The binder covered a surface of a DsrE family protein from Burkholderiales made up of an exposed β-strand, a neighboring helix and the loops around them. The strand offered backbone groups for hydrogen bonding, while strand and helix both displayed nonpolar side chains, with charged residues at the margins. Structures and effects on binding alike came from a computer model's assessment of the interface, not from measurement.

Target sequence: MTASLPPDAAPGSVFFGMMGTPFRSETVTSLFRMVDAALRQGRHVTVWNCGHATGLSQISLCRPPDLFAPDAPAGTTTATLVQALKRRYGDQLEWLVCRYCMEERGNTQQIPEAMVKIPFSFQHYLSAADSAMVLGVKS

Starting binder, a 75-residue minibinder: SGHIFEGSIKNASRKVVDLLRKLDVKSEIVFEGGILHIFLPKRAVEKSKLVNLIMRVLEIGEPYGVEIVITIRRA

In the starting model, the binder's third strand paired with the target strand through backbone hydrogen bonds, Ile70 to Val134 and Ile72 to Ala132. The binder's second helix laid Leu50, Val51, Ile54 and Met55 against target Leu126, Phe122, Val134 and Met19, respectively. Binder Lys42, Glu67 and Arg74 added polar contacts from loops. Each variant was compared with the parent sequence, meaning the best design up to that point.

## Variant 1: positions 54 and 67

The binder received proline in place of Ile54 and lysine in place of Glu67. The predicted effect was negative. Ile54 had rested on target Val134, while Glu67 had hydrogen-bonded to target Thr27 and touched Val137. The variant could not be placed reliably on the target, so its contacts were unknown. Proline lacks the amide hydrogen needed within a helix and may have distorted this one, although the charge reversal could also have contributed.

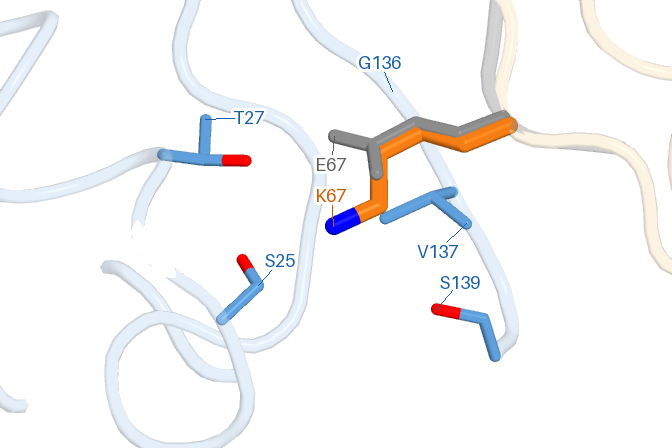
Lysine in place of Glu67 near target Thr27 and Val137, with the variant laid onto the earlier pose; in the close-ups, old side chains are gray, new ones orange and target residues blue. These views use one predicted model apiece and draw its polar contacts as dashes; the text follows the consensus of the predictions, so the two can differ.

## Variant 2: positions 51 and 54

Alanine in place of Val51 and valine in place of Ile54, both in the second helix, were together expected to help. Ala51 still met target Phe122 and Gln123, and Val54 kept the contact with Val134 while gaining one with Leu126. Two side chains had shrunk without losing a partner, which suggested that the helix fitted the target better with less bulk on this face. The pair entered the parent sequence.

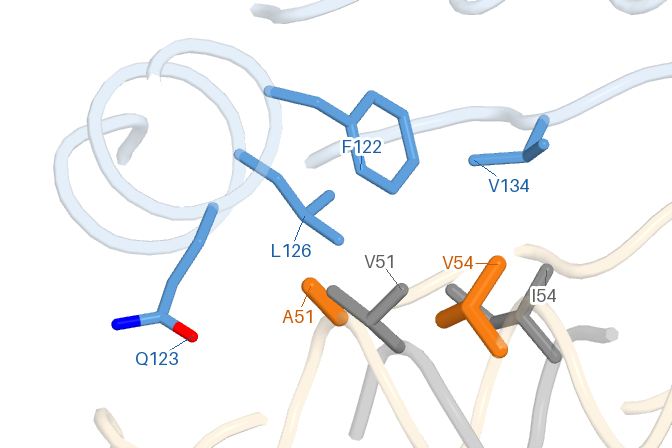
Alanine in place of Val51 and valine in place of Ile54, with target Phe122, Gln123, Leu126 and Val134.

## Variant 3: positions 51 and 67

With asparagine in place of Ala51 and threonine in place of Glu67, the predicted effect was strongly negative. In the parent, Ala51 lay against target Phe122 and Gln123, and Glu67 against Val137; the variant had no dependable bound arrangement. Setting a polar amide against an aromatic ring may have cost hydration without supplying good hydrogen bonds, but the share due to the shorter, uncharged threonine could not be separated.

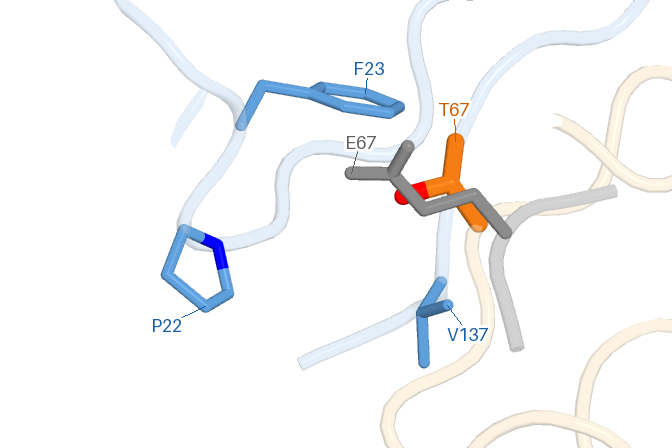
Threonine in place of Glu67, with target Pro22, Phe23 and Val137.

## Variant 4: positions 51 and 62

Valine in place of Ala51, combined with aspartate in place of Glu62, was expected to hurt. The restored valine met target Phe122 and Gln123 just as alanine had, so its extra methyl groups brought no new partner. Farther along the helix, Glu62 had grazed target Lys138, whereas Asp62 grazed Val137. These small differences did not settle the cause, though β-branched valine and aspartate are both poorer helix formers than the residues they replaced.

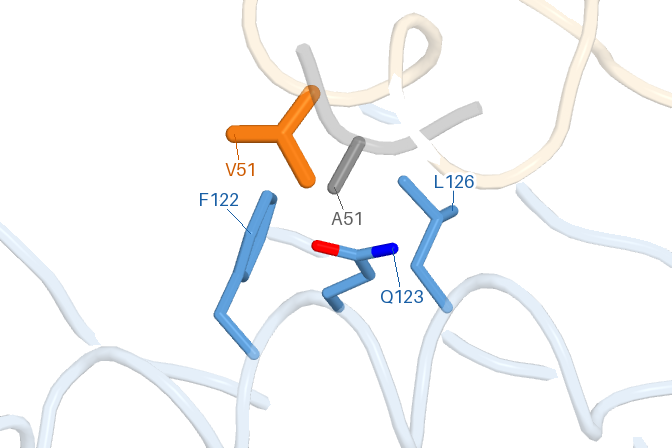
Valine in place of Ala51, with target Phe122, Gln123 and Leu126.

## Variant 5: positions 3 and 54

This variant carried tryptophan in place of His3 and leucine in place of Val54. It was expected to hurt considerably. Position 3, in a binder loop, had no lasting contact with the target in either form. At position 54, valine had sat firmly against target Leu126 and Val134, but leucine only brushed them. Leucine is larger and branches farther from the backbone, so a mismatch of shape was plausible, although tryptophan could have affected the binder's own fold.

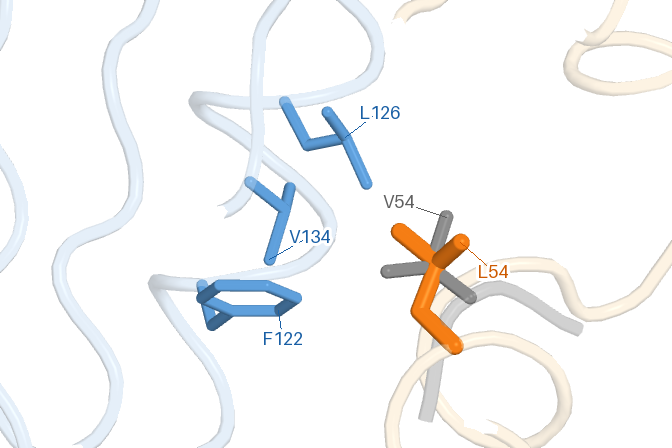
Leucine in place of Val54, with target Phe122, Leu126 and Val134.

## Variant 6: positions 51 and 62

Methionine in place of Ala51 and isoleucine in place of Glu62 had a large negative predicted effect. Alanine had been in contact with target Phe122 and Gln123, and glutamate had lightly touched Lys138. No trustworthy pose emerged to show what replaced these contacts. Methionine may have been hard to accommodate where a methyl group sufficed, and isoleucine removed a negative charge near the target lysine, but both explanations remained conjecture.

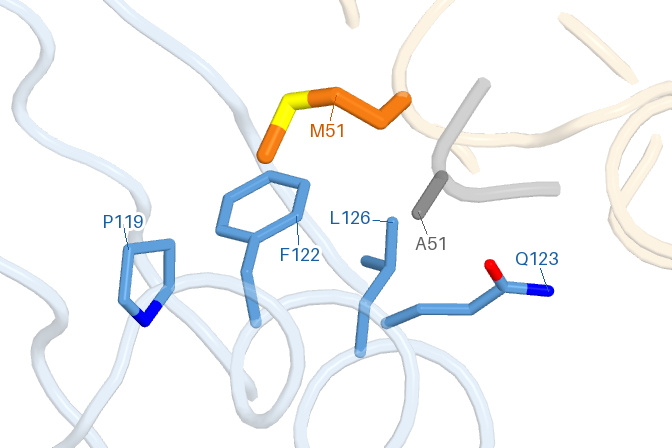
Methionine in place of Ala51, with target Pro119, Phe122, Gln123 and Leu126.

## Variant 7: positions 42 and 74

Two binder loops changed charge, with glutamate in place of Lys42 and glutamate in place of Arg74. The predicted effect was negative. Lys42 had hydrogen-bonded to the backbone of target Ser127 and Ala129, whereas Glu42 made no persistent contact. Glu74 still lay against target Asp130, as arginine had, and also touched Ser131, but it brought like charges together. Both changes seemed ill suited to a region that presented backbone carbonyls and a carboxylate.

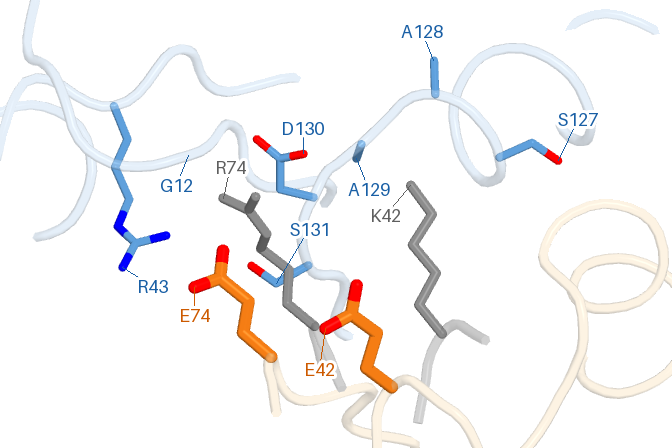
Glutamate in place of both Lys42 and Arg74, with target residues including Ser127, Ala129, Asp130 and Ser131.

## Variant 8: positions 51 and 67

Tyrosine in place of Ala51, together with isoleucine in place of Glu67, was expected to hurt. The partners stayed the same: target Phe122 and Gln123 for position 51, and Val137 for position 67. The contacts therefore left the decline unexplained. The bulky tyrosine variant retained a pose when the asparagine and methionine variants had not, so size alone did not account for the results at position 51.

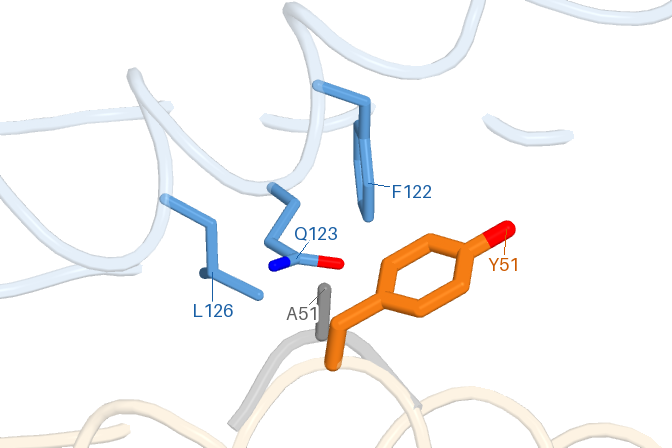
Tyrosine in place of Ala51, with target Phe122, Gln123 and Leu126.

## Variant 9: positions 55 and 58

The predicted effect of isoleucine in place of Met55 and alanine in place of Leu58 was negative. Met55 had reached from the second helix to target Met19 and Phe122, and isoleucine held on to neither. Leu58 had covered Met19 and Gly136, while alanine touched Val137 instead. The binder's third strand also lost the backbone hydrogen bond from Ile68 to target Gly136 and the contact of Val69 with Leu135. Shorter side chains apparently could not span the gap to Met19, and the strand pairing may have loosened as a result.

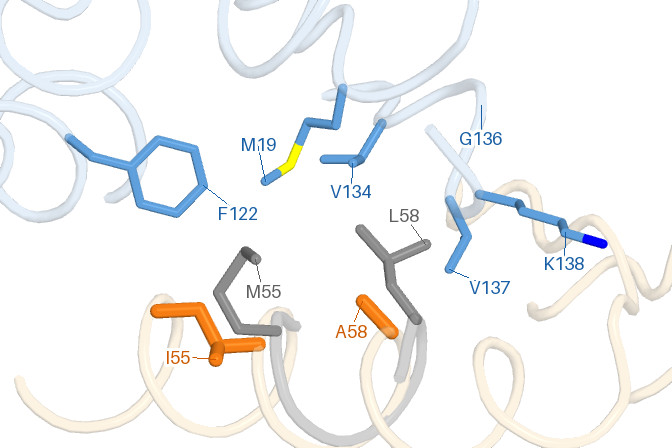
Isoleucine in place of Met55 and alanine in place of Leu58, with target residues including Met19, Phe122, Gly136 and Val137.

## Variant 10: positions 54 and 62

Isoleucine in place of Val54 and aspartate in place of Glu62 were expected to hurt. Isoleucine kept both of valine's target partners, Leu126 and Val134, and Asp62 skimmed Val137 as well as Lys138. Elsewhere, binder Lys42 lost its hydrogen bond to the backbone of target Ser127. The extra carbon at position 54 might have shifted the binder, but Asp62 had also appeared in the unfavorable variant 4 and could have been responsible for both results.

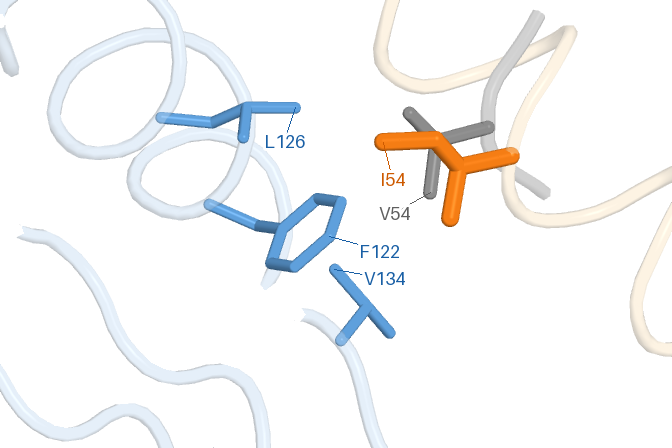
Isoleucine in place of Val54, with target Phe122, Leu126 and Val134.

## Variant 11: positions 5 and 26

With arginine in place of Phe5 and proline in place of Lys26, the predicted effect was positive. Both positions lay in binder loops and made no sustained contact with the target before or after, so the interface offered no explanation. Proline can stiffen a loop, and arginine tolerates solvent better than phenylalanine, which made an effect on the binder's own structure conceivable. Both changes were carried forward.

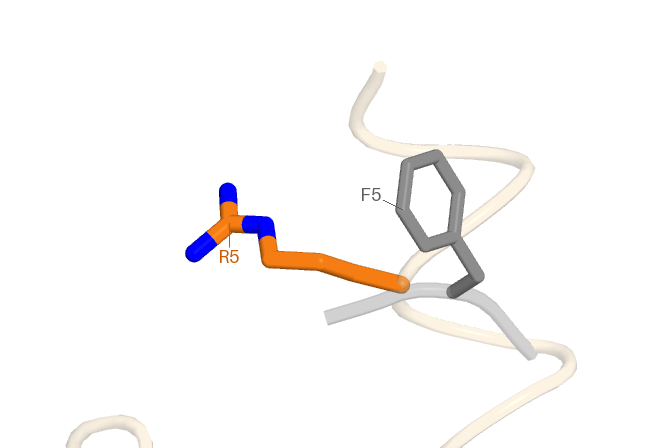
Arginine in place of Phe5, with no target residue near enough to be drawn.

## Variant 12: positions 47 and 50

Alanine in place of Lys47 and histidine in place of Leu50, early in the second helix, were expected to hurt badly. Lys47 had leaned on target Ser127 and Leu50 on Leu126; neither replacement kept a stable contact. Binder Ala51 also came away from Phe122 and Gln123, and Arg74 from Asp130. New contacts formed, from binder Lys42 to Asp130, Leu58 to Val134 and Ile72 to Leu126, but did not compensate. This end of the helix seemed to have lifted off, perhaps because polar histidine was a poor partner for a leucine.

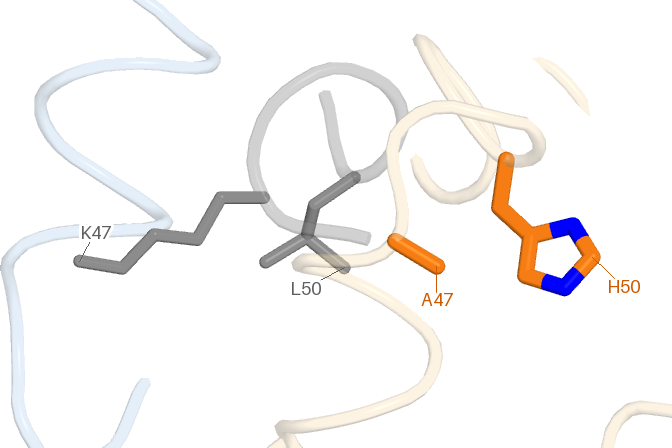
Alanine in place of Lys47 and histidine in place of Leu50, with the old binder laid onto the new pose and no target residue near enough to be drawn.

## Variant 13: positions 51 and 54

Valine in place of Ala51 and isoleucine in place of Val54 restored the starting residues at both sites. The predicted effect was strongly negative. Position 51 kept target Phe122 but lost Gln123, position 54 kept Val134 but lost Leu126, and binder Met55 parted from Phe122. In exchange, binder Lys42 touched Ser127, Lys47 made a backbone hydrogen bond to Gln123, and Leu58 met Gly136. This reversal of variant 2 supported the inference that the smaller pair let the helix seat more closely.

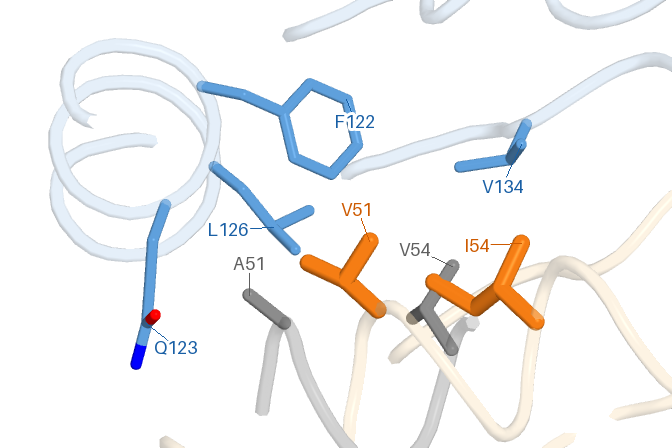
Valine in place of Ala51 and isoleucine in place of Val54, with target Phe122, Gln123, Leu126 and Val134.

## Variant 14: positions 29 and 40

Valine in place of Ile29 and phenylalanine in place of Leu40 were expected to help. These positions, on the binder's first and second strands, did not consistently touch the target with either the old or the new residues. One smaller and one larger nonpolar side chain may have adjusted packing within the binder, but the contacts gave no evidence on this. The parent sequence took up both changes.

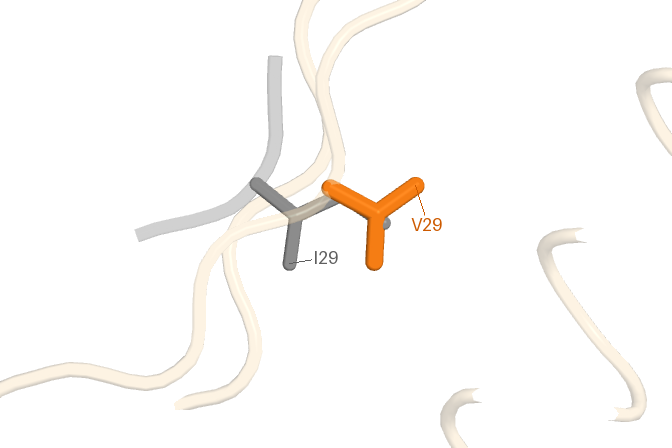
Valine in place of Ile29, with no target residue near enough to be drawn.

## Variant 15: positions 42 and 75

A large negative effect was predicted for glutamate in place of Lys42 with isoleucine in place of Ala75. Lysine's hydrogen bonds to the backbone of target Ser127 and Ala129 gave way to glancing contacts with those residues and Asp130. The terminal position 75 remained out of regular contact. Binder Val54 lost target Leu126, while Glu67 gained Gly136. As in variant 7, the likely difficulty was that a carboxylate cannot donate hydrogen bonds to carbonyl oxygens.

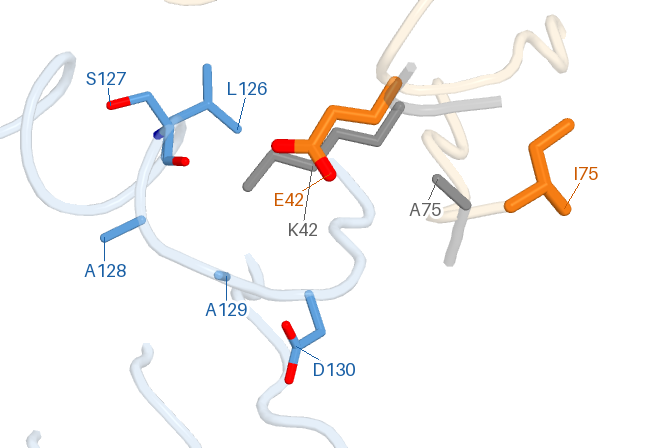
Glutamate in place of Lys42 and isoleucine in place of Ala75, with target Leu126 through Asp130.

## Variant 16: positions 42 and 70

Serine in place of Lys42, accompanied by leucine in place of Ile70, was expected to hurt substantially. Serine lost the hydrogen bonds to target Ser127 and Ala129 and only grazed Asp130, probably because it was too short. On the third strand, Leu70 preserved the backbone bond to target Val134 and added a packing contact with it. The lost lysine was the more visible suspect, although leucine also favors strands less than isoleucine does.

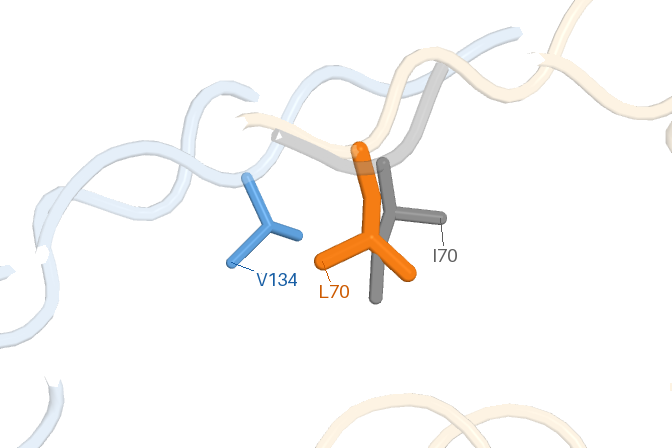
Leucine in place of Ile70, with target Val134.

## Variant 17: positions 42 and 70

For arginine in place of Lys42 and valine in place of Ile70, the predicted effect was negative. Arginine kept the hydrogen bond to the backbone of target Ser127 but not that to Ala129. Val70 remained paired with target Val134, while the backbone bond from binder Ile68 to Gly136 disappeared. Positive charge alone evidently did not reproduce lysine's contacts, perhaps because the flat guanidinium group fitted less well than a compact amino group. Valine's share in the decline was unresolved.

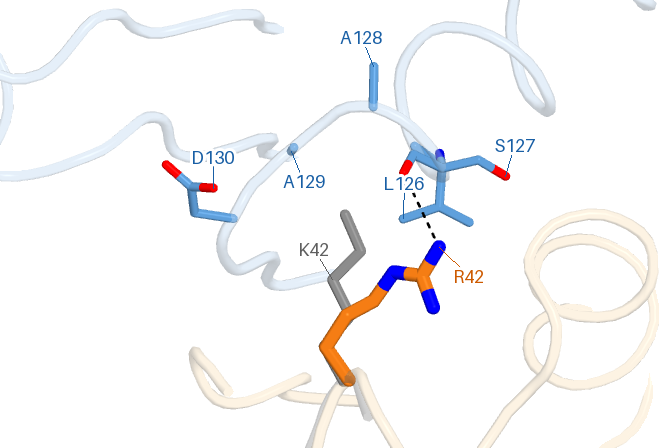
Arginine in place of Lys42, with target Leu126 through Asp130.

## The surface and its preferences

The best design overall was variant 14, which carried Arg5, Pro26, Val29, Phe40, Ala51 and Val54. It had a confidently modelled interface and was predicted to bind far better than the starting binder.

Final sequence: SGHIREGSIKNASRKVVDLLRKLDVPSEVVFEGGILHIFFPKRAVEKSKLANLVMRVLEIGEPYGVEIVITIRRA

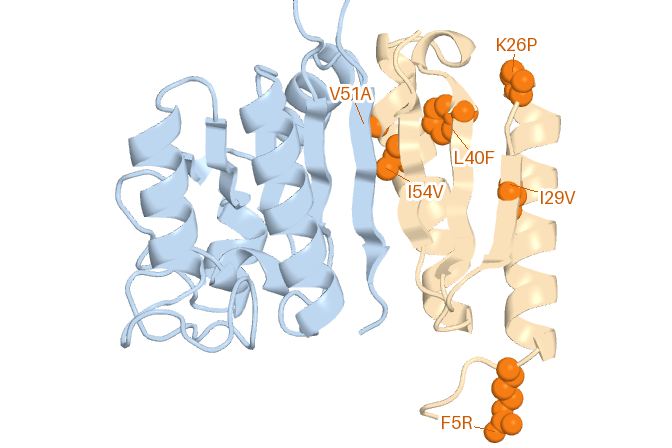
The final complex, with the target pale blue, the binder pale orange and the side chains that differ from the start shown as orange spheres.

The predictions favored a binder that extended the target's sheet, with Ile68, Ile70 and Ile72 making backbone hydrogen bonds to target Gly136, Val134 and Ala132, and Val69 resting on Met133 and Leu135. Beside this strand they favored a nonpolar helix face of graded size. Small Ala51 and Val54 together suited target Phe122, Gln123, Leu126 and Val134, while the longer Leu50 reached Leu126, and Met55 and Leu58 reached Met19.

At the margins, the favored design used Lys42 to donate hydrogen bonds to the backbone of target Ser127 and Ala129, and the backbone of Lys47 to bond with Ser127. Binder Arg74 lay against target Asp130 and bonded to the backbone of Ala10, while Glu67 formed a salt bridge with target Arg24. Two pairs of changes away from the interface were also favored, for reasons the contacts did not reveal.

Since every change was tested with a partner, the cautions for single positions were inferences. The predictions argued against larger residues at binder positions 51 and 54, proline within that helix, a polar residue at 50, shorter side chains at 55 and 58, replacement of Lys42 or Glu67, and negative charge facing the target's Asp130.